# Mutating a nanobody against a BrnT family toxin

The target was a bacterial BrnT family toxin.

Target sequence: MRCTFEWDEKKNLTNQKKHGISFEEAQYAFADKKKIILFDLIHSKSEKRYFCITQIKRGIITVRFTYRTKKLRIFGAAFWRAGRKKYLVR

Starting nanobody, numbered sequentially along the chain: QVQLQESGGGLVQAGGSLRLSCAASERSLGVPAYGWFRQGPGKEREFAAAIDDVFRDTYYADSVKGRFTISRDNDKNTVYLQMNSLKPDDTAVYYCAASLILSPVLFGRAGFYAYWGQGTQVTVSS

All structures and outcomes described here were predicted by computation, and none was measured.

## F112L

F112L left predicted binding about the same, so the starting design remained the reference. Neither side chain made steady target contact from this CDR3 position. Elsewhere, the binder's Leu29 gained packing on target Phe39 and Leu41, while Ser103 and Val105 lost their contacts with target Lys35 and Lys33, respectively.

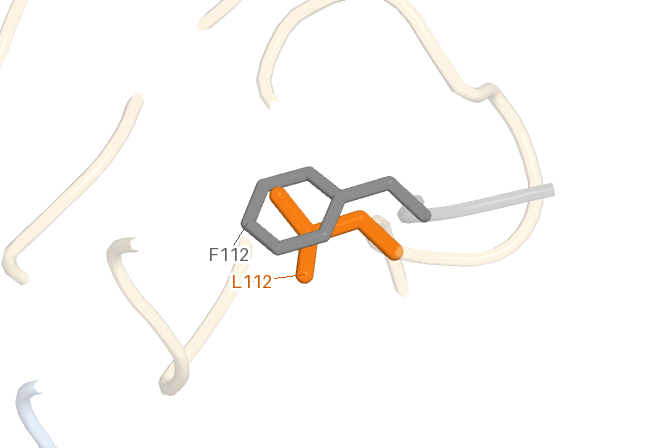
Close-up of F112L, with the old side chain gray and the new one orange; target residues, blue in close-ups, are too distant to appear here. These views use one predicted model apiece and draw its polar contacts as dashes; the discussion ignores those that don't recur across predictions.

## V54P

V54P was predicted to impair binding and was dropped. In CDR2, Val54 had rested against target Tyr50, whereas the proline mutant could not be placed with confidence. Proline restricts the backbone and removes its amide hydrogen, so it may have distorted the loop.

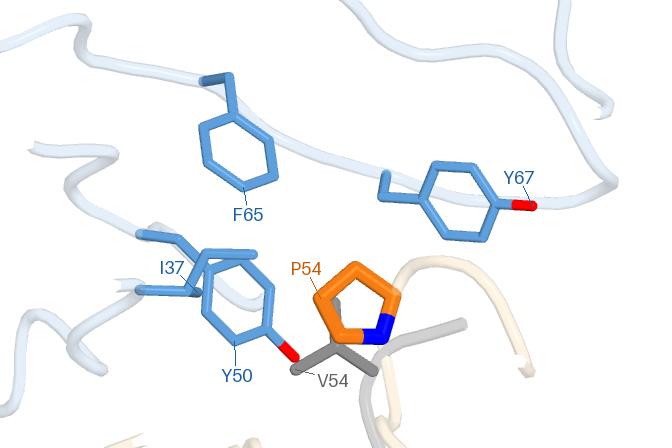
V54P with target Ile37, Tyr50, Phe65 and Tyr67.

## I101R and P104G

Together, I101R and P104G produced a large predicted loss and were discarded. These CDR3 residues had packed against the target, Ile101 on Leu38 and Pro104 on Lys35, and the mutant had no reliable binding pose. Putting a charge against leucine and removing a side chain could both be costly, but this mutant alone could not apportion the damage.

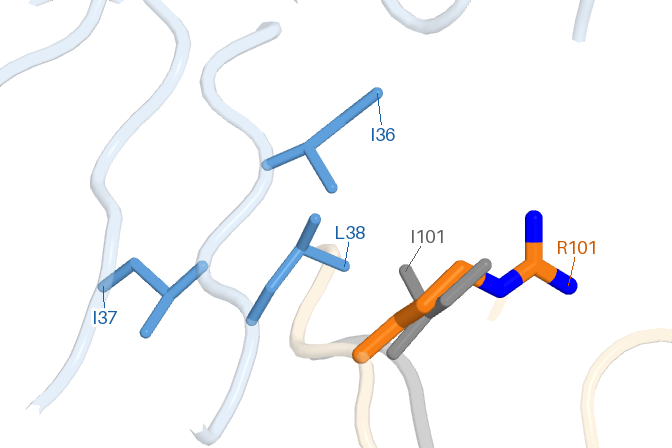
I101R with target Ile36, Ile37 and Leu38.

## P104G

On its own, P104G underperformed in silico and was also set aside. The pose again became uncertain. Glycine offers no side chain to lie along target Lys35, and it probably loosened the loop. The loss was smaller than in the double mutant, suggesting that Arg101 had added harm of its own.

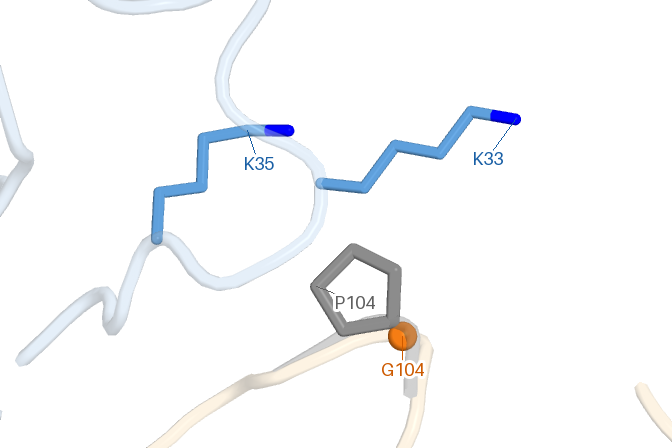
P104G with target Lys33 and Lys35.

## L100F

L100F made no clear difference to predicted binding, and the reference stood. Leu100 in CDR3 had only grazed target Ile37, Leu38 and Phe39. The larger ring packed against Phe39, but the binder's Val105 lost contact with target Lys33, and the exchange brought no net benefit.

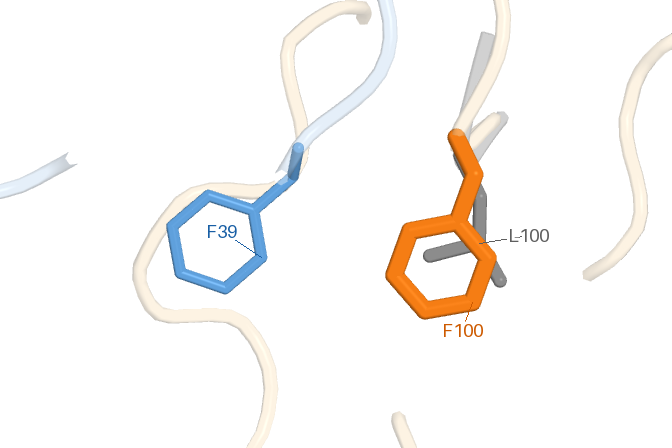
L100F with target Phe39.

## G30N and P32V

The pair G30N and P32V was predicted to boost binding greatly and became the reference. In CDR1, Gly30 had only brushed target Phe39, and Pro32 had been just as tentative with target Ile37. Now Asn30 packed on Phe39, while Val32 lay against both Phe39 and Tyr50. A branched hydrocarbon suits such an aromatic surface, and removing proline may have let the loop settle closer, though the two mutations were not separated here.

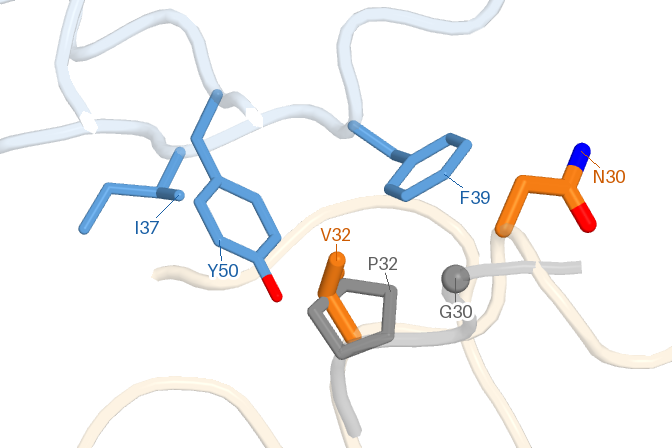
P32V and G30N with target Ile37, Phe39 and Tyr50.

## L100H

With L100H, predicted binding was essentially unchanged, and leucine stayed. Histidine, like leucine, merely skimmed target Ile37 and Leu38. The position seemed too peripheral for the added polarity to matter.

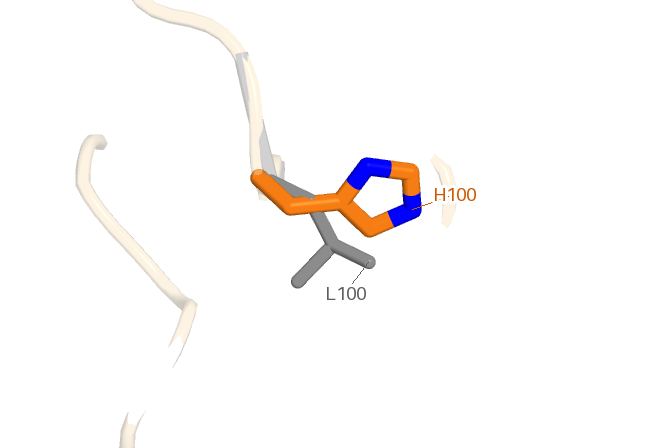
L100H, with no target residue near enough to be drawn.

## L29R

L29R was a predicted gain and was carried forward. Leu29 in CDR1 had made only glancing contact with target Phe39 and Lys48. Arginine packed against both and against Ser44, and it hydrogen-bonded to the target backbone at Ser44 and Lys45. Its long stem can cover hydrocarbon while its guanidinium reaches backbone carbonyls, which probably explains how a positive residue suited a loop bearing lysines.

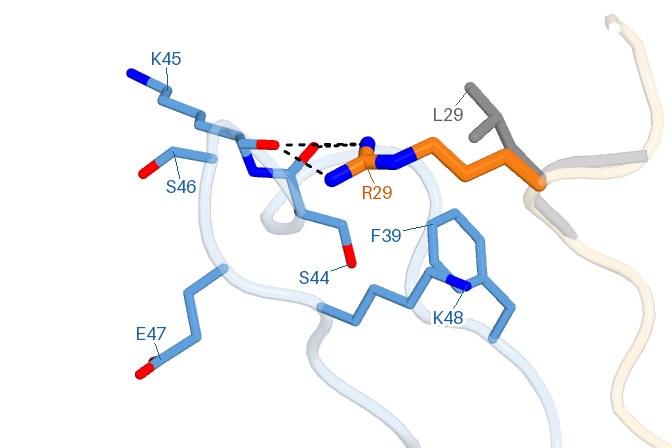
L29R with target Phe39 and the loop from Ser44 to Lys48.

## A33L

A33L outperformed the reference in silico and replaced it. Neither alanine nor leucine at this CDR1 position touched the target consistently, so the effect was presumably indirect, perhaps through firmer support for the loops. The binder gained a salt bridge from Asp53 to target Lys48, along with packing of Val32 on target Phe39 and Ile101 on target Ile36. Its Ser103 lost a hydrogen bond to the backbone of target Lys35.

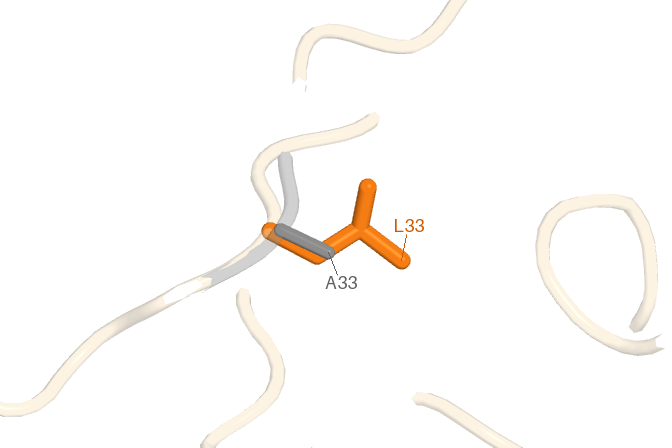
A33L, with no target residue within drawing distance.

## N30G

The reversion N30G was neutral for predicted binding, and Asn30 was retained. Glycine gave up the packing on target Phe39 for a faint touch, at no evident cost. This pointed to Val32 as the more important half of the earlier pair, although the surrounding loop had changed since then.

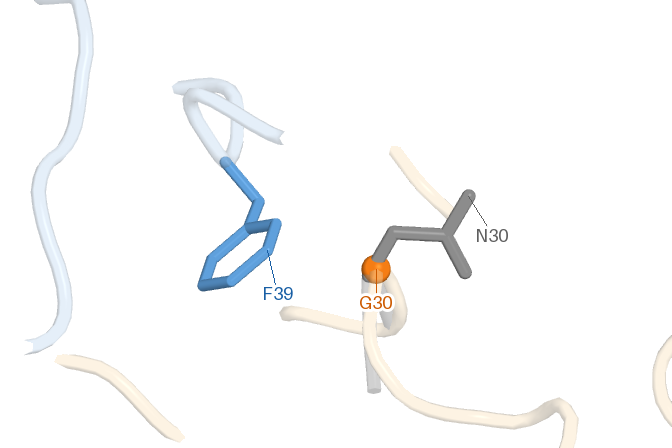
N30G with target Phe39.

## D57N

D57N neither improved nor impaired predicted binding and was not adopted. Both side chains sat in CDR2 at the very edge of contact with target Met1, so the charge appeared to matter little. Added packing between the binder's Val54 and target Ile37 did not shift the outcome.

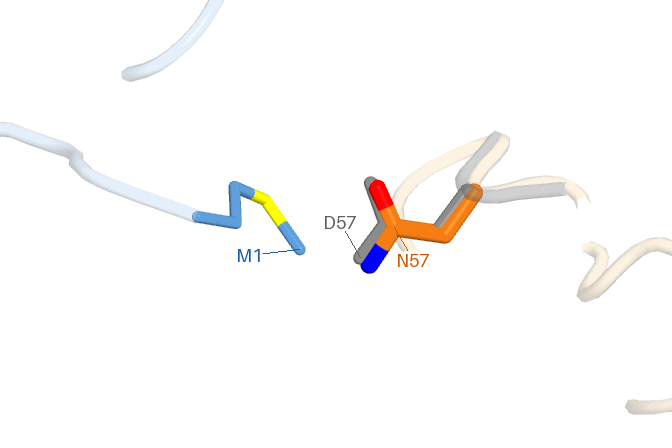
D57N with target Met1.

## G108S

Predicted binding held level with G108S, leaving the reference as it was. Neither residue at this CDR3 position had a lasting contact with the target, and the small polar side chain was apparently simply tolerated.

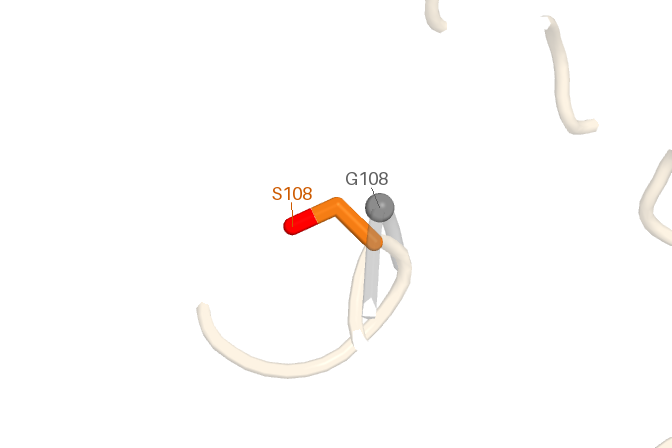
G108S, with no target residue close enough to show.

## D57F

D57F performed about as well as the reference in silico and was not kept. Phenylalanine turned the marginal contact with target Met1 into real packing, and the binder's Val54 again picked up target Ile37. Covering a chain terminus, which is often mobile, may be worth little.

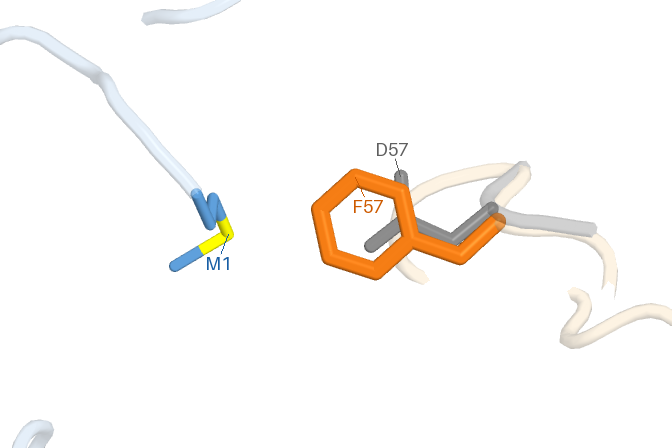
D57F with target Met1.

## V54W

V54W was predicted to diminish binding severely and was discarded. Val54 had been nestled against target Tyr50 and Phe65, and with tryptophan no dependable pose emerged. The indole was probably too large for the space. Taken with the proline mutant, this suggested a site needing a compact side chain on an undistorted backbone.

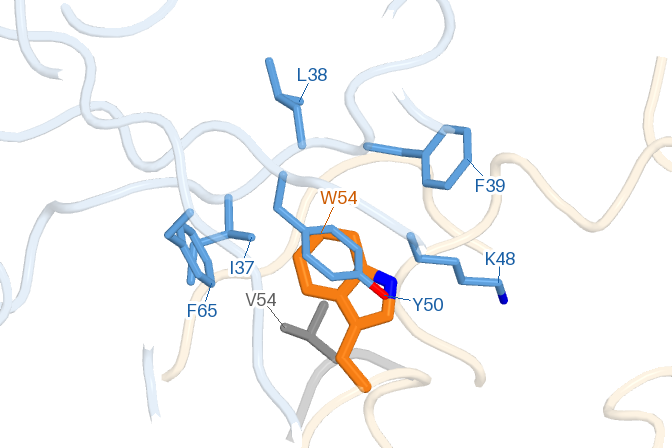
V54W laid onto the earlier design's pose, with target Ile37, Leu38, Phe39, Lys48, Tyr50 and Phe65.

## P104Y

With P104Y, predicted binding was stronger, and this mutant became the reference. Pro104 had contacted target Lys33 and Lys35, whereas tyrosine packed on Lys35 alone. The binder's Val105 also lost target Lys33, while its Phe55 gained target Leu72. An aromatic face is a good partner for a lysine side chain, which may account for the gain. Proline's rigidity was evidently dispensable, so the earlier glycine more likely suffered from having no side chain.

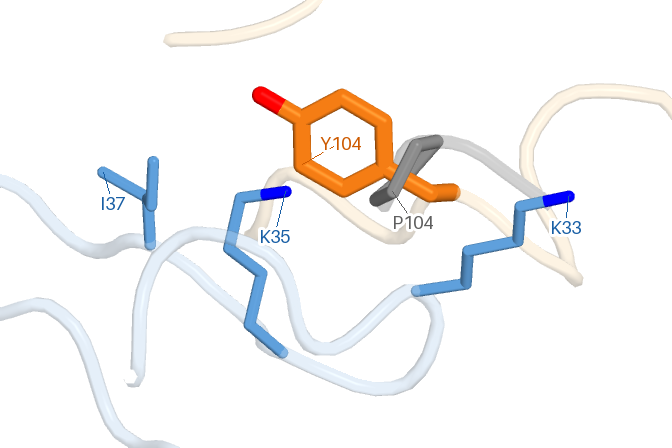
P104Y with target Lys33, Lys35 and Ile37.

## L102M

L102M resulted in a predicted loss, so leucine was kept. Leu102 in CDR3 had both packed on target Ile37 and formed a backbone-to-backbone hydrogen bond with it. Methionine preserved the bond but lost the packing, and the salt bridge from binder Asp53 to target Lys48 disappeared. New contacts from Tyr104 to target Ile37 and from Val105 to target Lys34 did not compensate. Leucine's branched shape probably fitted Ile37 better than a flexible chain did.

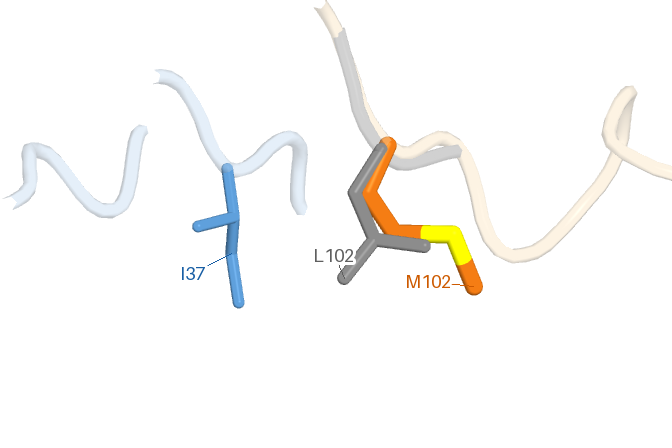
L102M with target Ile37.

## F55L

Predicted binding was weaker with F55L, which was not carried forward. From CDR2, Phe55 had spanned target Met1, Ile37, Phe65, Tyr67 and Leu72, while leucine reached only Met1 and Tyr67. The binder's Tyr104 gained packing on target Ile37, but its Asp53 lost the salt bridge to target Lys48. This broad hydrophobic patch seemed to need the reach of an aromatic ring.

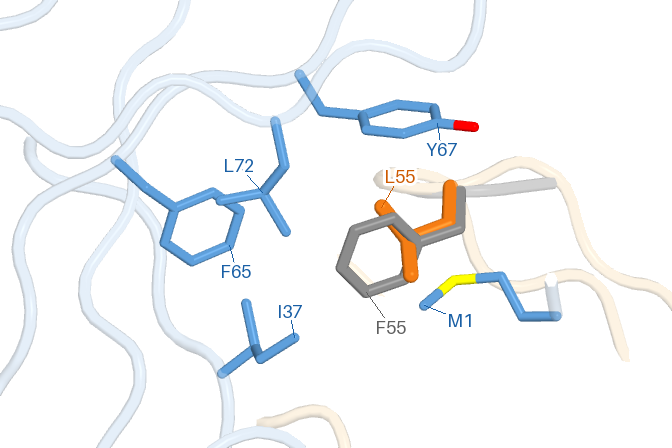
F55L with target Met1, Ile37, Phe65, Tyr67 and Leu72.

## L100F and L106I

Combining L100F with L106I was predicted to impair binding, and neither was kept. This time Phe100, like leucine, only skirted target Ile37, Leu38 and Phe39. Also in CDR3, Ile106 lost the faint contact that Leu106 had with target Arg90, and Ile101 no longer packed on target Ile36. The earlier neutrality of L100F cast suspicion on L106I, but the background differed, and these small contact changes did not settle the cause.

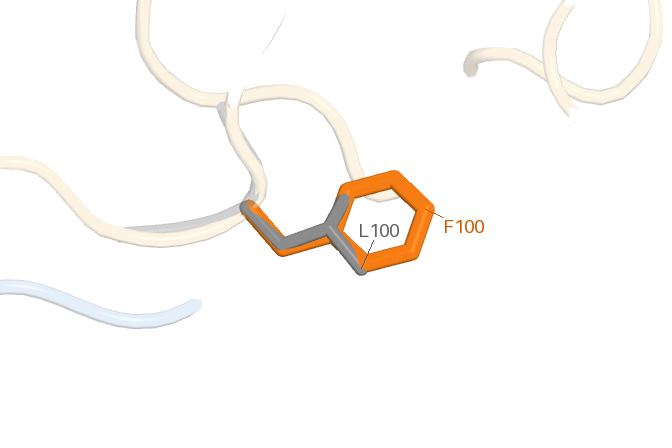
L100F, with no target residue in drawing range.

## D57N on the Tyr104 background

Repeated on the newer reference, D57N again left predicted binding about level and was not adopted. The contact with target Met1 stayed marginal, and the binder's Val32 lost its packing on target Phe39 without an evident penalty.

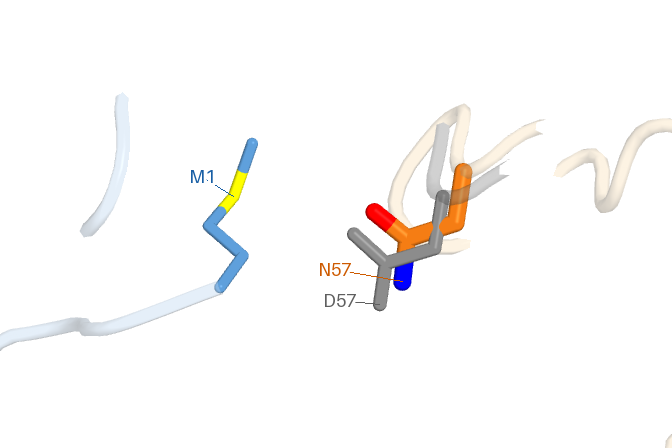
D57N with target Met1.

## The final design and what the target wants

The best design carried L29R, G30N, P32V, A33L and P104Y. Its predicted binding was far stronger than that of the starting nanobody, and its interface was modelled with confidence.

Final sequence: QVQLQESGGGLVQAGGSLRLSCAASERSRNVVLYGWFRQGPGKEREFAAAIDDVFRDTYYADSVKGRFTISRDNDKNTVYLQMNSLKPDDTAVYYCAASLILSYVLFGRAGFYAYWGQGTQVTVSS

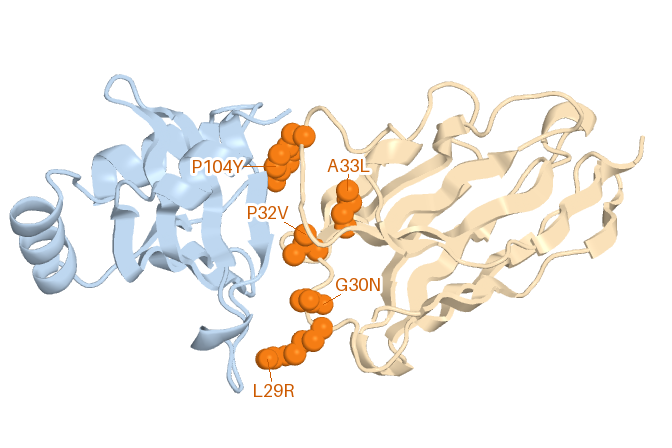
The final complex, with the target pale blue, the binder pale orange and the side chains that differ from the start as orange spheres.

The predictions favored a close hydrophobic fit over the target's strands. In CDR2, that meant a compact Val54 against target Ile37, Tyr50 and Phe65, beside an aromatic Phe55 spreading to Tyr67 and Leu72. In CDR3, it meant a hydrophobic Ile101 on target Ile36 and Leu38, and a branched Leu102 engaging Ile37 through both backbone and side chain. In CDR1, it meant Val32 on target Phe39 and Tyr50, with Leu33 apparently helping indirectly.

Around this core, the favored designs met the target's lysine-bearing loops with Arg29 bonded to the backbone of Ser44 and Lys45, Asp53 paired with Lys48, and Tyr104 lying on Lys35. Single substitutions at binder positions 30, 57, 100, 108 and 112 made little difference. The predictions argued against proline or great bulk at 54, a smaller side chain at 55, methionine at 102, glycine at 104 and, less directly, arginine at 101.